Designing a nanobody against a Brochothrix DUF1462 protein

The target is a DUF1462 domain-containing protein from Brochothrix, or possibly one domain of it. The site spans a helical stretch from Asp27 to Arg38, loop residues Val20 to Pro23, the segment from Gln89 to Lys93, and a tail carrying Arg109 and Ile115. All structures and outcomes here come from computer prediction, with no assay behind them.

Target sequence: MKKNVDFFVYGATILCPSCVNMPSSKDTEEWLRAAIGRKFPDQLFSVTYIDIYSPPEDDIHLNMAHQIIEEDLFYPVVVVDNEILTEGQPRLKKVYRYMEDNGYTPVSRKKENVI

Starting nanobody: QVQLVESGGGLVQAGGSLRLSCAASRSTSPIYLMGWYRQAPGKQRELVADIDWVGDTEYADSVKGRFTIARDNAKNTAYLQMNSLKPEDTAVYYCNAALDPSLTNLLWGQGTQVTVSS

The predicted pose of the binder on its target:
Amino acid sequence: MKKNVDFFVYGATILCPSCVNMPSSKDTEEWLRAAIGRKFPDQLFSVTYIDIYSPPEDDIHLNMAHQIIEEDLFYPVVVVDNEILTEGQPRLKKVYRYMEDNGYTPVSRKKENVI
Amino acid sequence: QVQLVESGGGLVQAGGSLRLSCAASRSTSPIYLMGWYRQAPGKQRELVADIDWVGDTEYADSVKGRFTIARDNAKNTAYLQMNSLKPEDTAVYYCNAALDPSLTNLLWGQGTQVTVSS
């Protein structure tokens, strides 16, 4: 039986004025959720956005947000099982590999629906 | 009012090559996914290849090793290089693009006929 996978995307909502046409950390979290859902349909998982300057009060998220700020990591930072999977722009192949290693079955390419 | 401008289709003999292009004109926001689907007469439209904004690619099994998708983010343009074409690749090829991160706001091109003669 596979364990439900819960990703956390840590980032900041403040964007530089010259960063046009670049996804925000929040947009990246939304995109990651959509991409995983398309690749692994009907299989429960979650992706949650954490603002590193206003994290939830639980110790796990507080400690991770503090680490990202103190170590000047490149957000967005993707965390799963309390470990950093990626920092900066996430690559879907790493995320999909993690899902497959945890028992998720990717959709067959011959069976993908068109809108 | 983003528009997809497709080009590159046509008639080619088996074993030949074609390159499709799809440019998303007038876009001022990120384009999260660009790709091609194809539809042969009497068949369902199927994914051929797509490429996301960070460069991750997906390919249908039937085209792996023969087709390559690439993207020029500065031009908001995707390219599909189709090599070693077979008669079974004959179809109308439709470019699409996802304009938001939820991947639900999809824009479709008009379609380009690709015909591979034996």

Numbering is sequential along each chain, with no antibody scheme. Substitutions are always in the binder, and each mutant is compared with the working design, the best one so far.

Problem: CDR2 residue Tyr59 has no lasting contact with the target. What does Tyr59→Trp do?

Solution: It is predicted to be neutral. Tryptophan also stays clear of the target, so the larger ring presumably has nothing to offer. Binder Leu47 loses contact with target Arg109 at no evident cost.

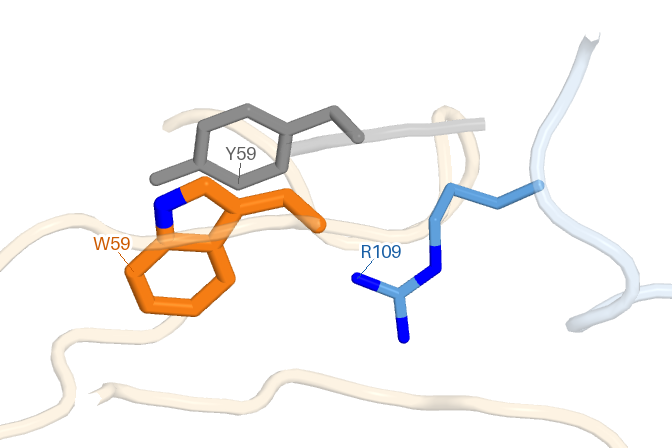
Tyr59→Trp and target Arg109, with the old side chain in gray, the new one in orange and the target in blue. These views use one predicted model apiece and draw its polar contacts as dashes; a bond that most other predictions lack is treated as absent in the text.

Problem: In CDR2, Asp56 forms a salt bridge with target Arg91 and a hydrogen bond to the Leu92 backbone. In CDR3, Leu103 lies against target Trp31, Ala34, Ala35 and Arg38. How does Asp56→Arg + Leu103→Val fare?

Solution: Predicted affinity is far lower, and the binder cannot be placed reliably. Arginine would face a like charge and valine would cover less of the helix, so either could be responsible.

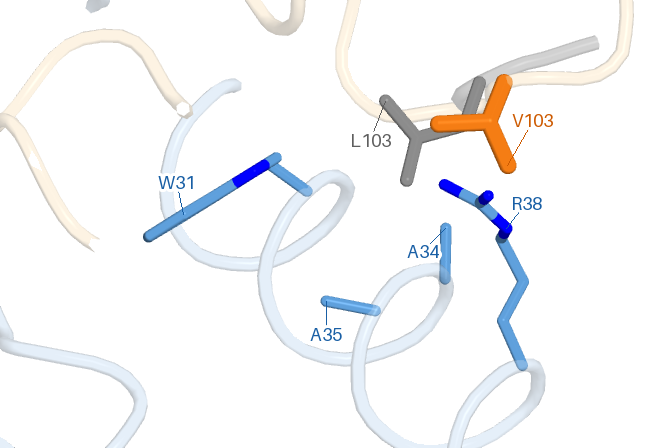
Leu103→Val, laid onto the earlier pose, with target Trp31, Ala34, Ala35 and Arg38.

Problem: In CDR1, Ser29 grazes target Asn21 and Leu33 grazes target Arg38. What follows from Ser29→Met + Leu33→Tyr?

Solution: Predicted affinity hardly changes. Met29 remains peripheral and Tyr33 makes no stable contact. The binder shifts, gaining backbone hydrogen bonds to target Asn21 while losing the one to Leu92, among other contacts. These changes may cancel.

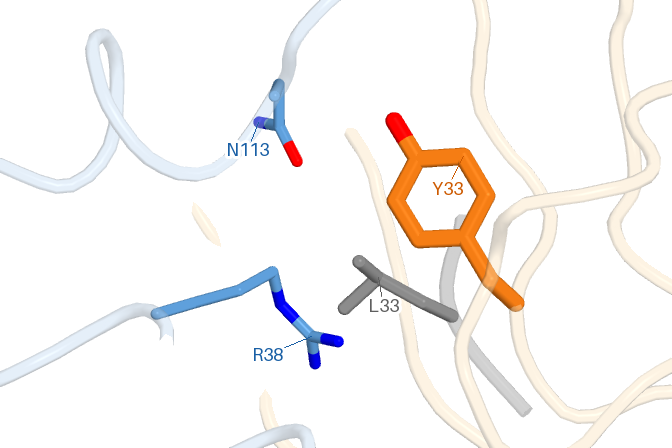
Leu33→Tyr with target Arg38 and Asn113.

Problem: In CDR2, Trp53 rests on target Pro23, Trp31 and Gln89, while Gly55 just reaches Arg91. What about Trp53→Tyr + Gly55→Trp?

Solution: The mutant comes out far behind in the prediction. Tyr53 loses Gln89, Trp55 finds no partner, and binder Pro30 and Asp56 give up contacts. Replacing a flexible glycine may strain the loop, though neither substitution is tested alone.

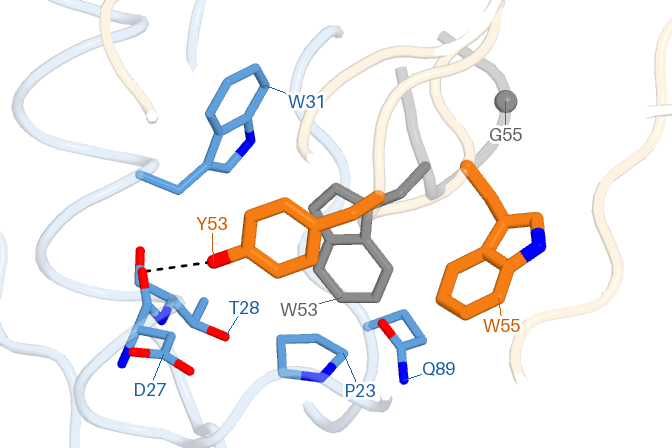
Trp53→Tyr + Gly55→Trp with target Pro23, Trp31 and Gln89.

Problem: Leu103 covers the target helix between Trp31 and Arg38. What is the effect of Leu103→Tyr?

Solution: Predicted affinity increases, and this becomes the working design. Tyrosine still contacts Trp31 and Arg38 and adds a hydrogen bond to Trp31. A ring with a polar tip plausibly suits this partly aromatic, partly charged surface. Elsewhere, hydrogen bonds form to target Asp27 and Asn21, while binder Glu58 loses its salt bridge to target Lys39.

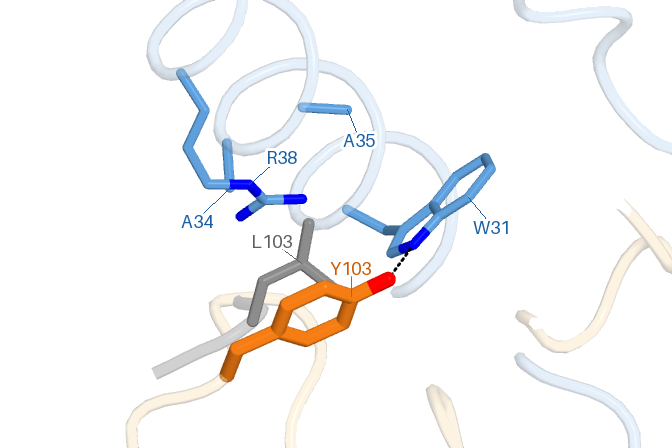
Leu103→Tyr with target Trp31, Ala34, Ala35 and Arg38.

Problem: CDR1 residue Pro30 nestles against target Asn21, Met22 and Pro23, and Tyr103 hydrogen-bonds to target Trp31. What happens with Pro30→Arg + Tyr103→Asp?

Solution: The pair is predicted to be strongly deleterious, leaving no dependable binding geometry. Aspartate might pair with target Arg38, but both substitutions trade a ring for a charge, probably sacrificing close packing.

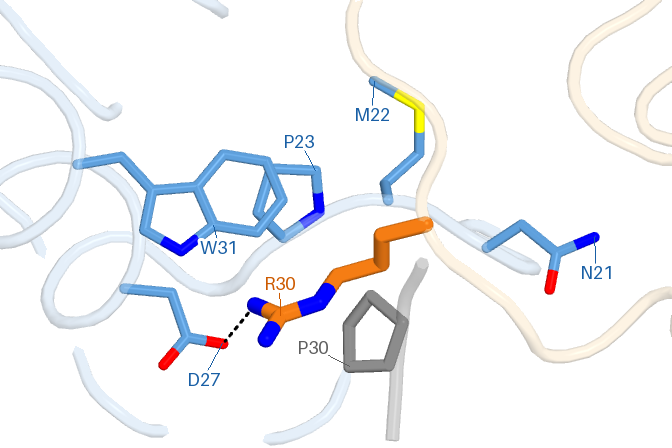
Pro30→Arg with target Asn21, Met22, Pro23, Asp27 and Trp31.

Problem: Pro30 sits on that same target loop, and CDR3 residue Ser102 skims target Glu30, Ala34 and Arg38. Where does Pro30→Glu + Ser102→Phe land?

Solution: Predicted affinity decreases sharply, and the modelled complex is too uncertain to read. Phenylalanine may crowd the helix, or losing proline may unsettle CDR1.

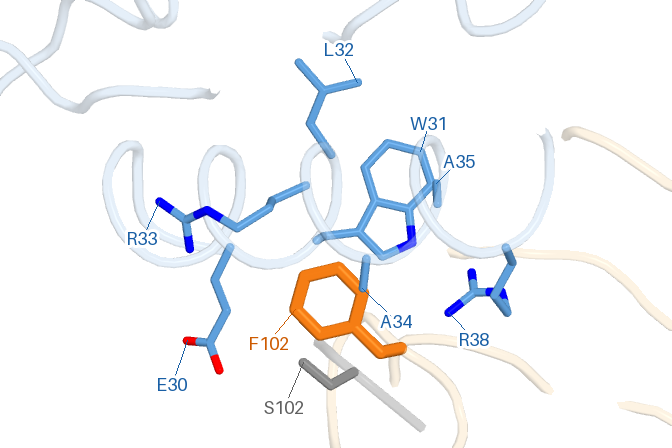
Ser102→Phe, laid onto the earlier pose, with target Glu30, Ala34 and Arg38.

Problem: Ser29 now has no consistent contact, while CDR1 neighbour Tyr32 touches target Pro23 and hydrogen-bonds to Asp27. How does Ser29→Gly + Tyr32→Phe compare?

Solution: It comes out ahead in the prediction, and both substitutions are kept. Phe32 lies against Pro23 and Asp27, and Gly29 brushes Asn21. The hydroxyl's hydrogen bond appears dispensable, and glycine may help the loop settle, but the credit cannot be divided.

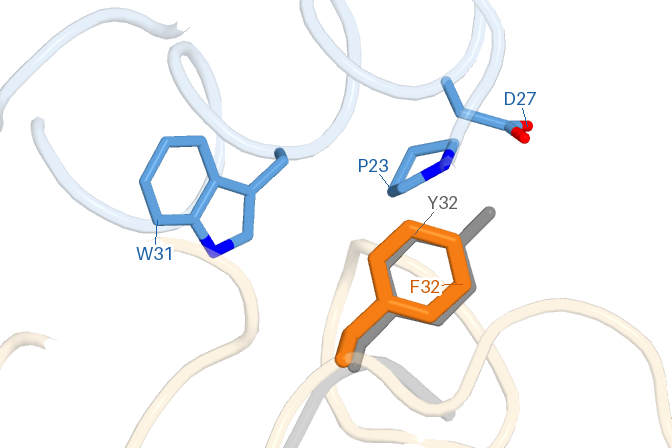
Tyr32→Phe with target Pro23, Asp27 and Trp31.

Problem: Tyr103 bridges target Trp31 and Arg38. What does Tyr103→Arg bring?

Solution: Predicted affinity is lower. Arginine still touches Arg38 but loses Trp31, and it puts a positive charge near target Arg38 and Arg109. Repulsion and lost aromatic contact are the likely costs.

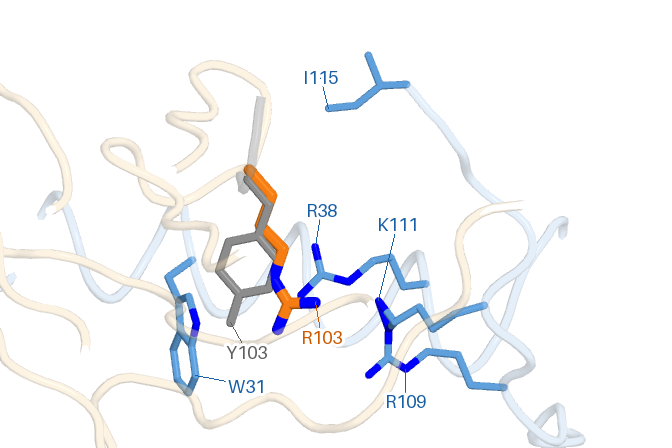
Tyr103→Arg with target Trp31, Arg38 and Arg109.

Problem: CDR2 residue Asp50 does not regularly touch the target. Does Asp50→Asn matter?

Solution: The prediction is essentially level, so aspartate stays. Asparagine is equally unengaged, suggesting that this charge matters little in the current pose.

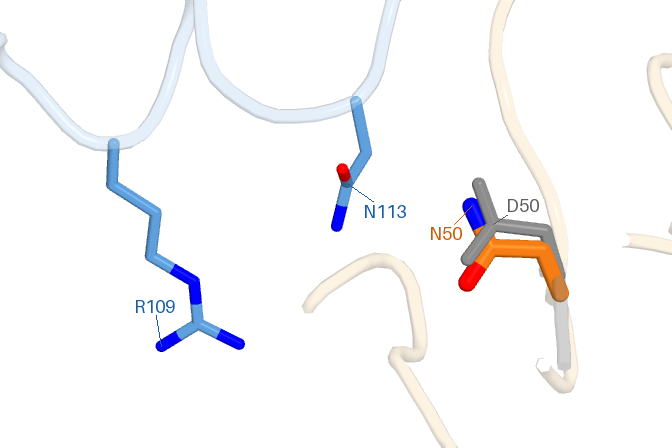
Asp50→Asn with target Arg109 and Asn113.

Problem: Pro30 fits against target Asn21, Met22 and Pro23. What does Pro30→Ser do on its own?

Solution: It is predicted to be deleterious. Serine keeps the Pro23 contact and hydrogen-bonds to the backbone of Asn21 and Met22. Those bonds apparently do not make up for proline's rigidity and nonpolar surface.

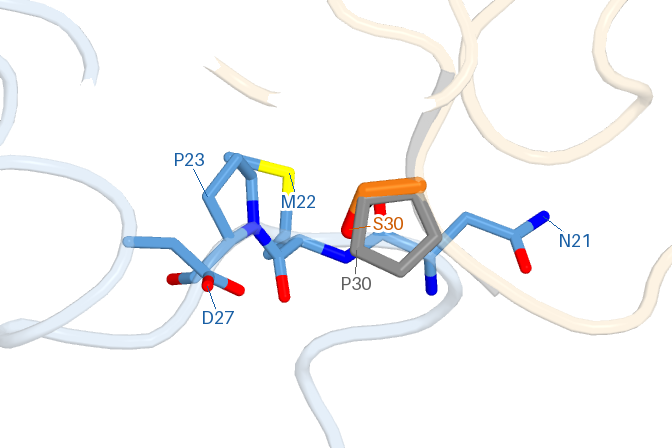
Pro30→Ser with target Asn21, Met22 and Pro23.

Problem: At the same spot on the target loop, how does Pro30→Tyr perform?

Solution: This mutant falls behind in the prediction. Tyrosine touches the same residues as proline, but framework Ala74 and Asn76 lose their hold on target Asn21. With both a small and a large replacement trailing, proline's particular shape seems to matter.

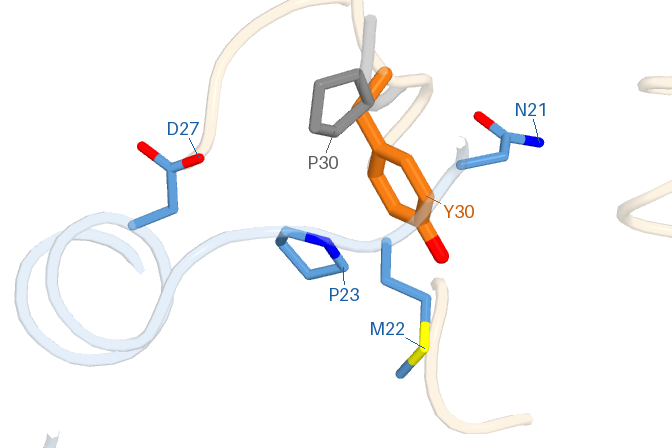
Pro30→Tyr with target Asn21, Met22 and Pro23.

Problem: Trp53 now spreads over target Met22, Pro23, Thr28, Trp31, Gln89 and Pro90, while CDR3 residue Asn96 only skirts Val114 and Ile115. What comes of Trp53→Val + Asn96→Leu?

Solution: Predicted affinity is higher, and the working design takes both. Val53 retains only Pro23 and Trp31, and Leu96 makes hydrophobic contact with Ile115. Binder Phe32 reaches target Trp31, while Tyr37 and the Thr57 backbone hydrogen-bond to target Arg109 and Lys93, respectively. The smaller valine may let the binder seat better, or leucine may anchor the tail.

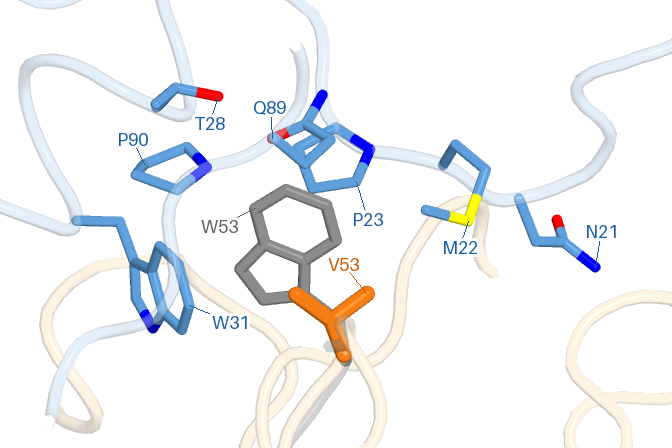
Trp53→Val with target Met22, Pro23, Thr28, Trp31, Gln89 and Pro90.

Problem: CDR2 residue Asp52 lies against target Trp31. What is the result of Asp52→Leu?

Solution: Predicted affinity drops steeply, and no trustworthy placement emerges. Leucine would seem a natural neighbour for tryptophan, so the contacts do not explain this. Aspartate may help hold CDR2 in shape.

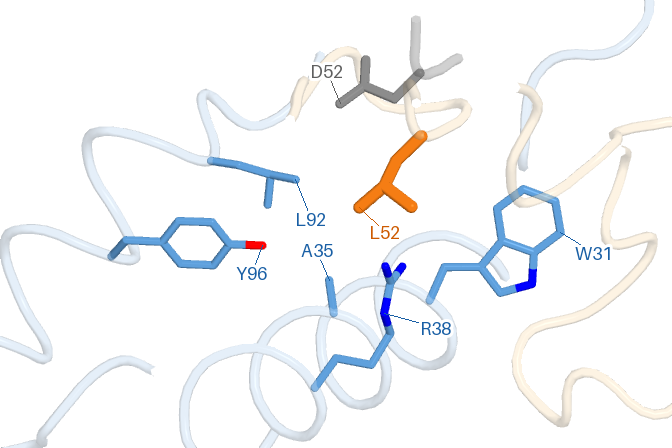
Asp52→Leu with target Trp31, Ala35, Arg38 and Leu92.

Problem: Gly29 lightly touches target Asn21, and Val53 contacts target Pro23 and Trp31. How does Gly29→Ser + Val53→Phe turn out?

Solution: The pair lowers predicted affinity. Phe53 adds Gln89 and Ser29 makes no firm contact. Binder Phe32 loses target Trp31, and Tyr37 and Asp50 lose their bonds to target Arg109. A bulky residue 53 may disturb the seating, although the return of serine could also contribute.

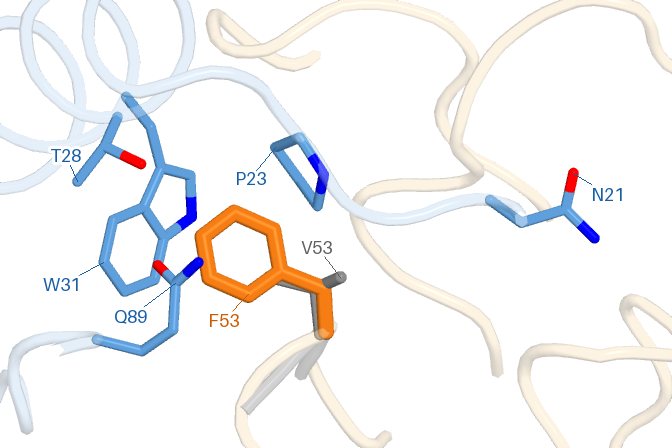
Val53→Phe with target Pro23, Trp31 and Gln89.

Problem: Leu33 now rests against target Ile115. What does Leu33→Val change?

Solution: Predicted affinity decreases. Valine no longer reaches Ile115, and the binder moves, with Phe32 leaving target Pro23 and Asp27 for Leu92. Leucine probably helps set this pose, although tyrosine was tolerated here in an earlier design, alongside Met29.

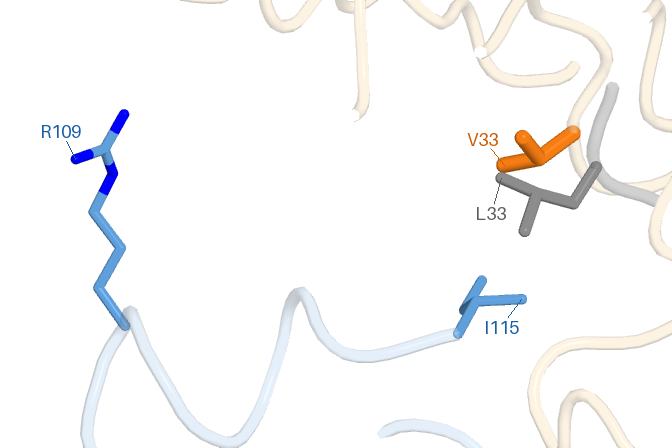
Leu33→Val with target Arg109 and Ile115.

The best design overall carries Ser29→Gly + Tyr32→Phe + Trp53→Val + Asn96→Leu + Leu103→Tyr. It comes out far ahead of the start in the prediction, with a confidently modelled interface.

Final nanobody: QVQLVESGGGLVQAGGSLRLSCAASRSTGPIFLMGWYRQAPGKQRELVADIDVVGDTEYADSVKGRFTIARDNAKNTAYLQMNSLKPEDTAVYYCLAALDPSYTNLLWGQGTQVTVSS

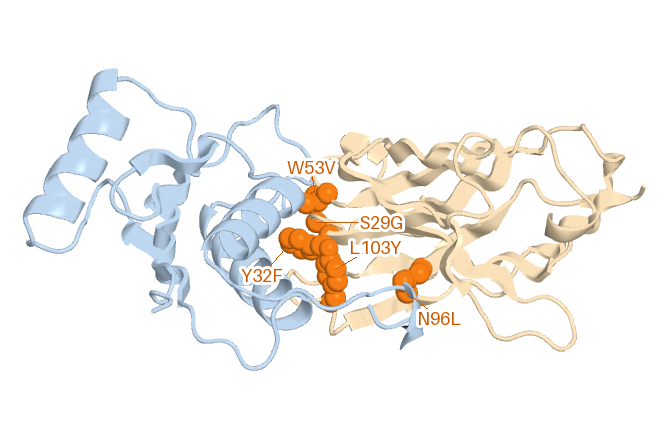
The final complex, with the target in pale blue, the binder in pale orange and the changed side chains as orange spheres.

The predictions favor a binder that surrounds target Trp31, here with Phe32, Asp52, Val53, Val54, Pro101 and Tyr103. Position 103 does best with an uncharged ring that can hydrogen-bond, and position 30 with proline against the target's Asn21 to Pro23 loop. Aspartate is favored at 52, and Asp56 supplies an acidic partner for target Arg91. Leucines at 33 and 96 meet target Ile115. Gly29, Phe32, Val53 and Leu96 are supported only as parts of paired substitutions.

The predictions argue against replacing Pro30, putting leucine at 52, shortening Leu33, or placing a positive charge at 103 beside the target's arginines. Added bulk at 53, 55 or 102 is suspect, though on paired evidence only. A broader contact or an extra hydrogen bond is not enough in itself, and the favored side chains seem to be those that let the whole interface settle.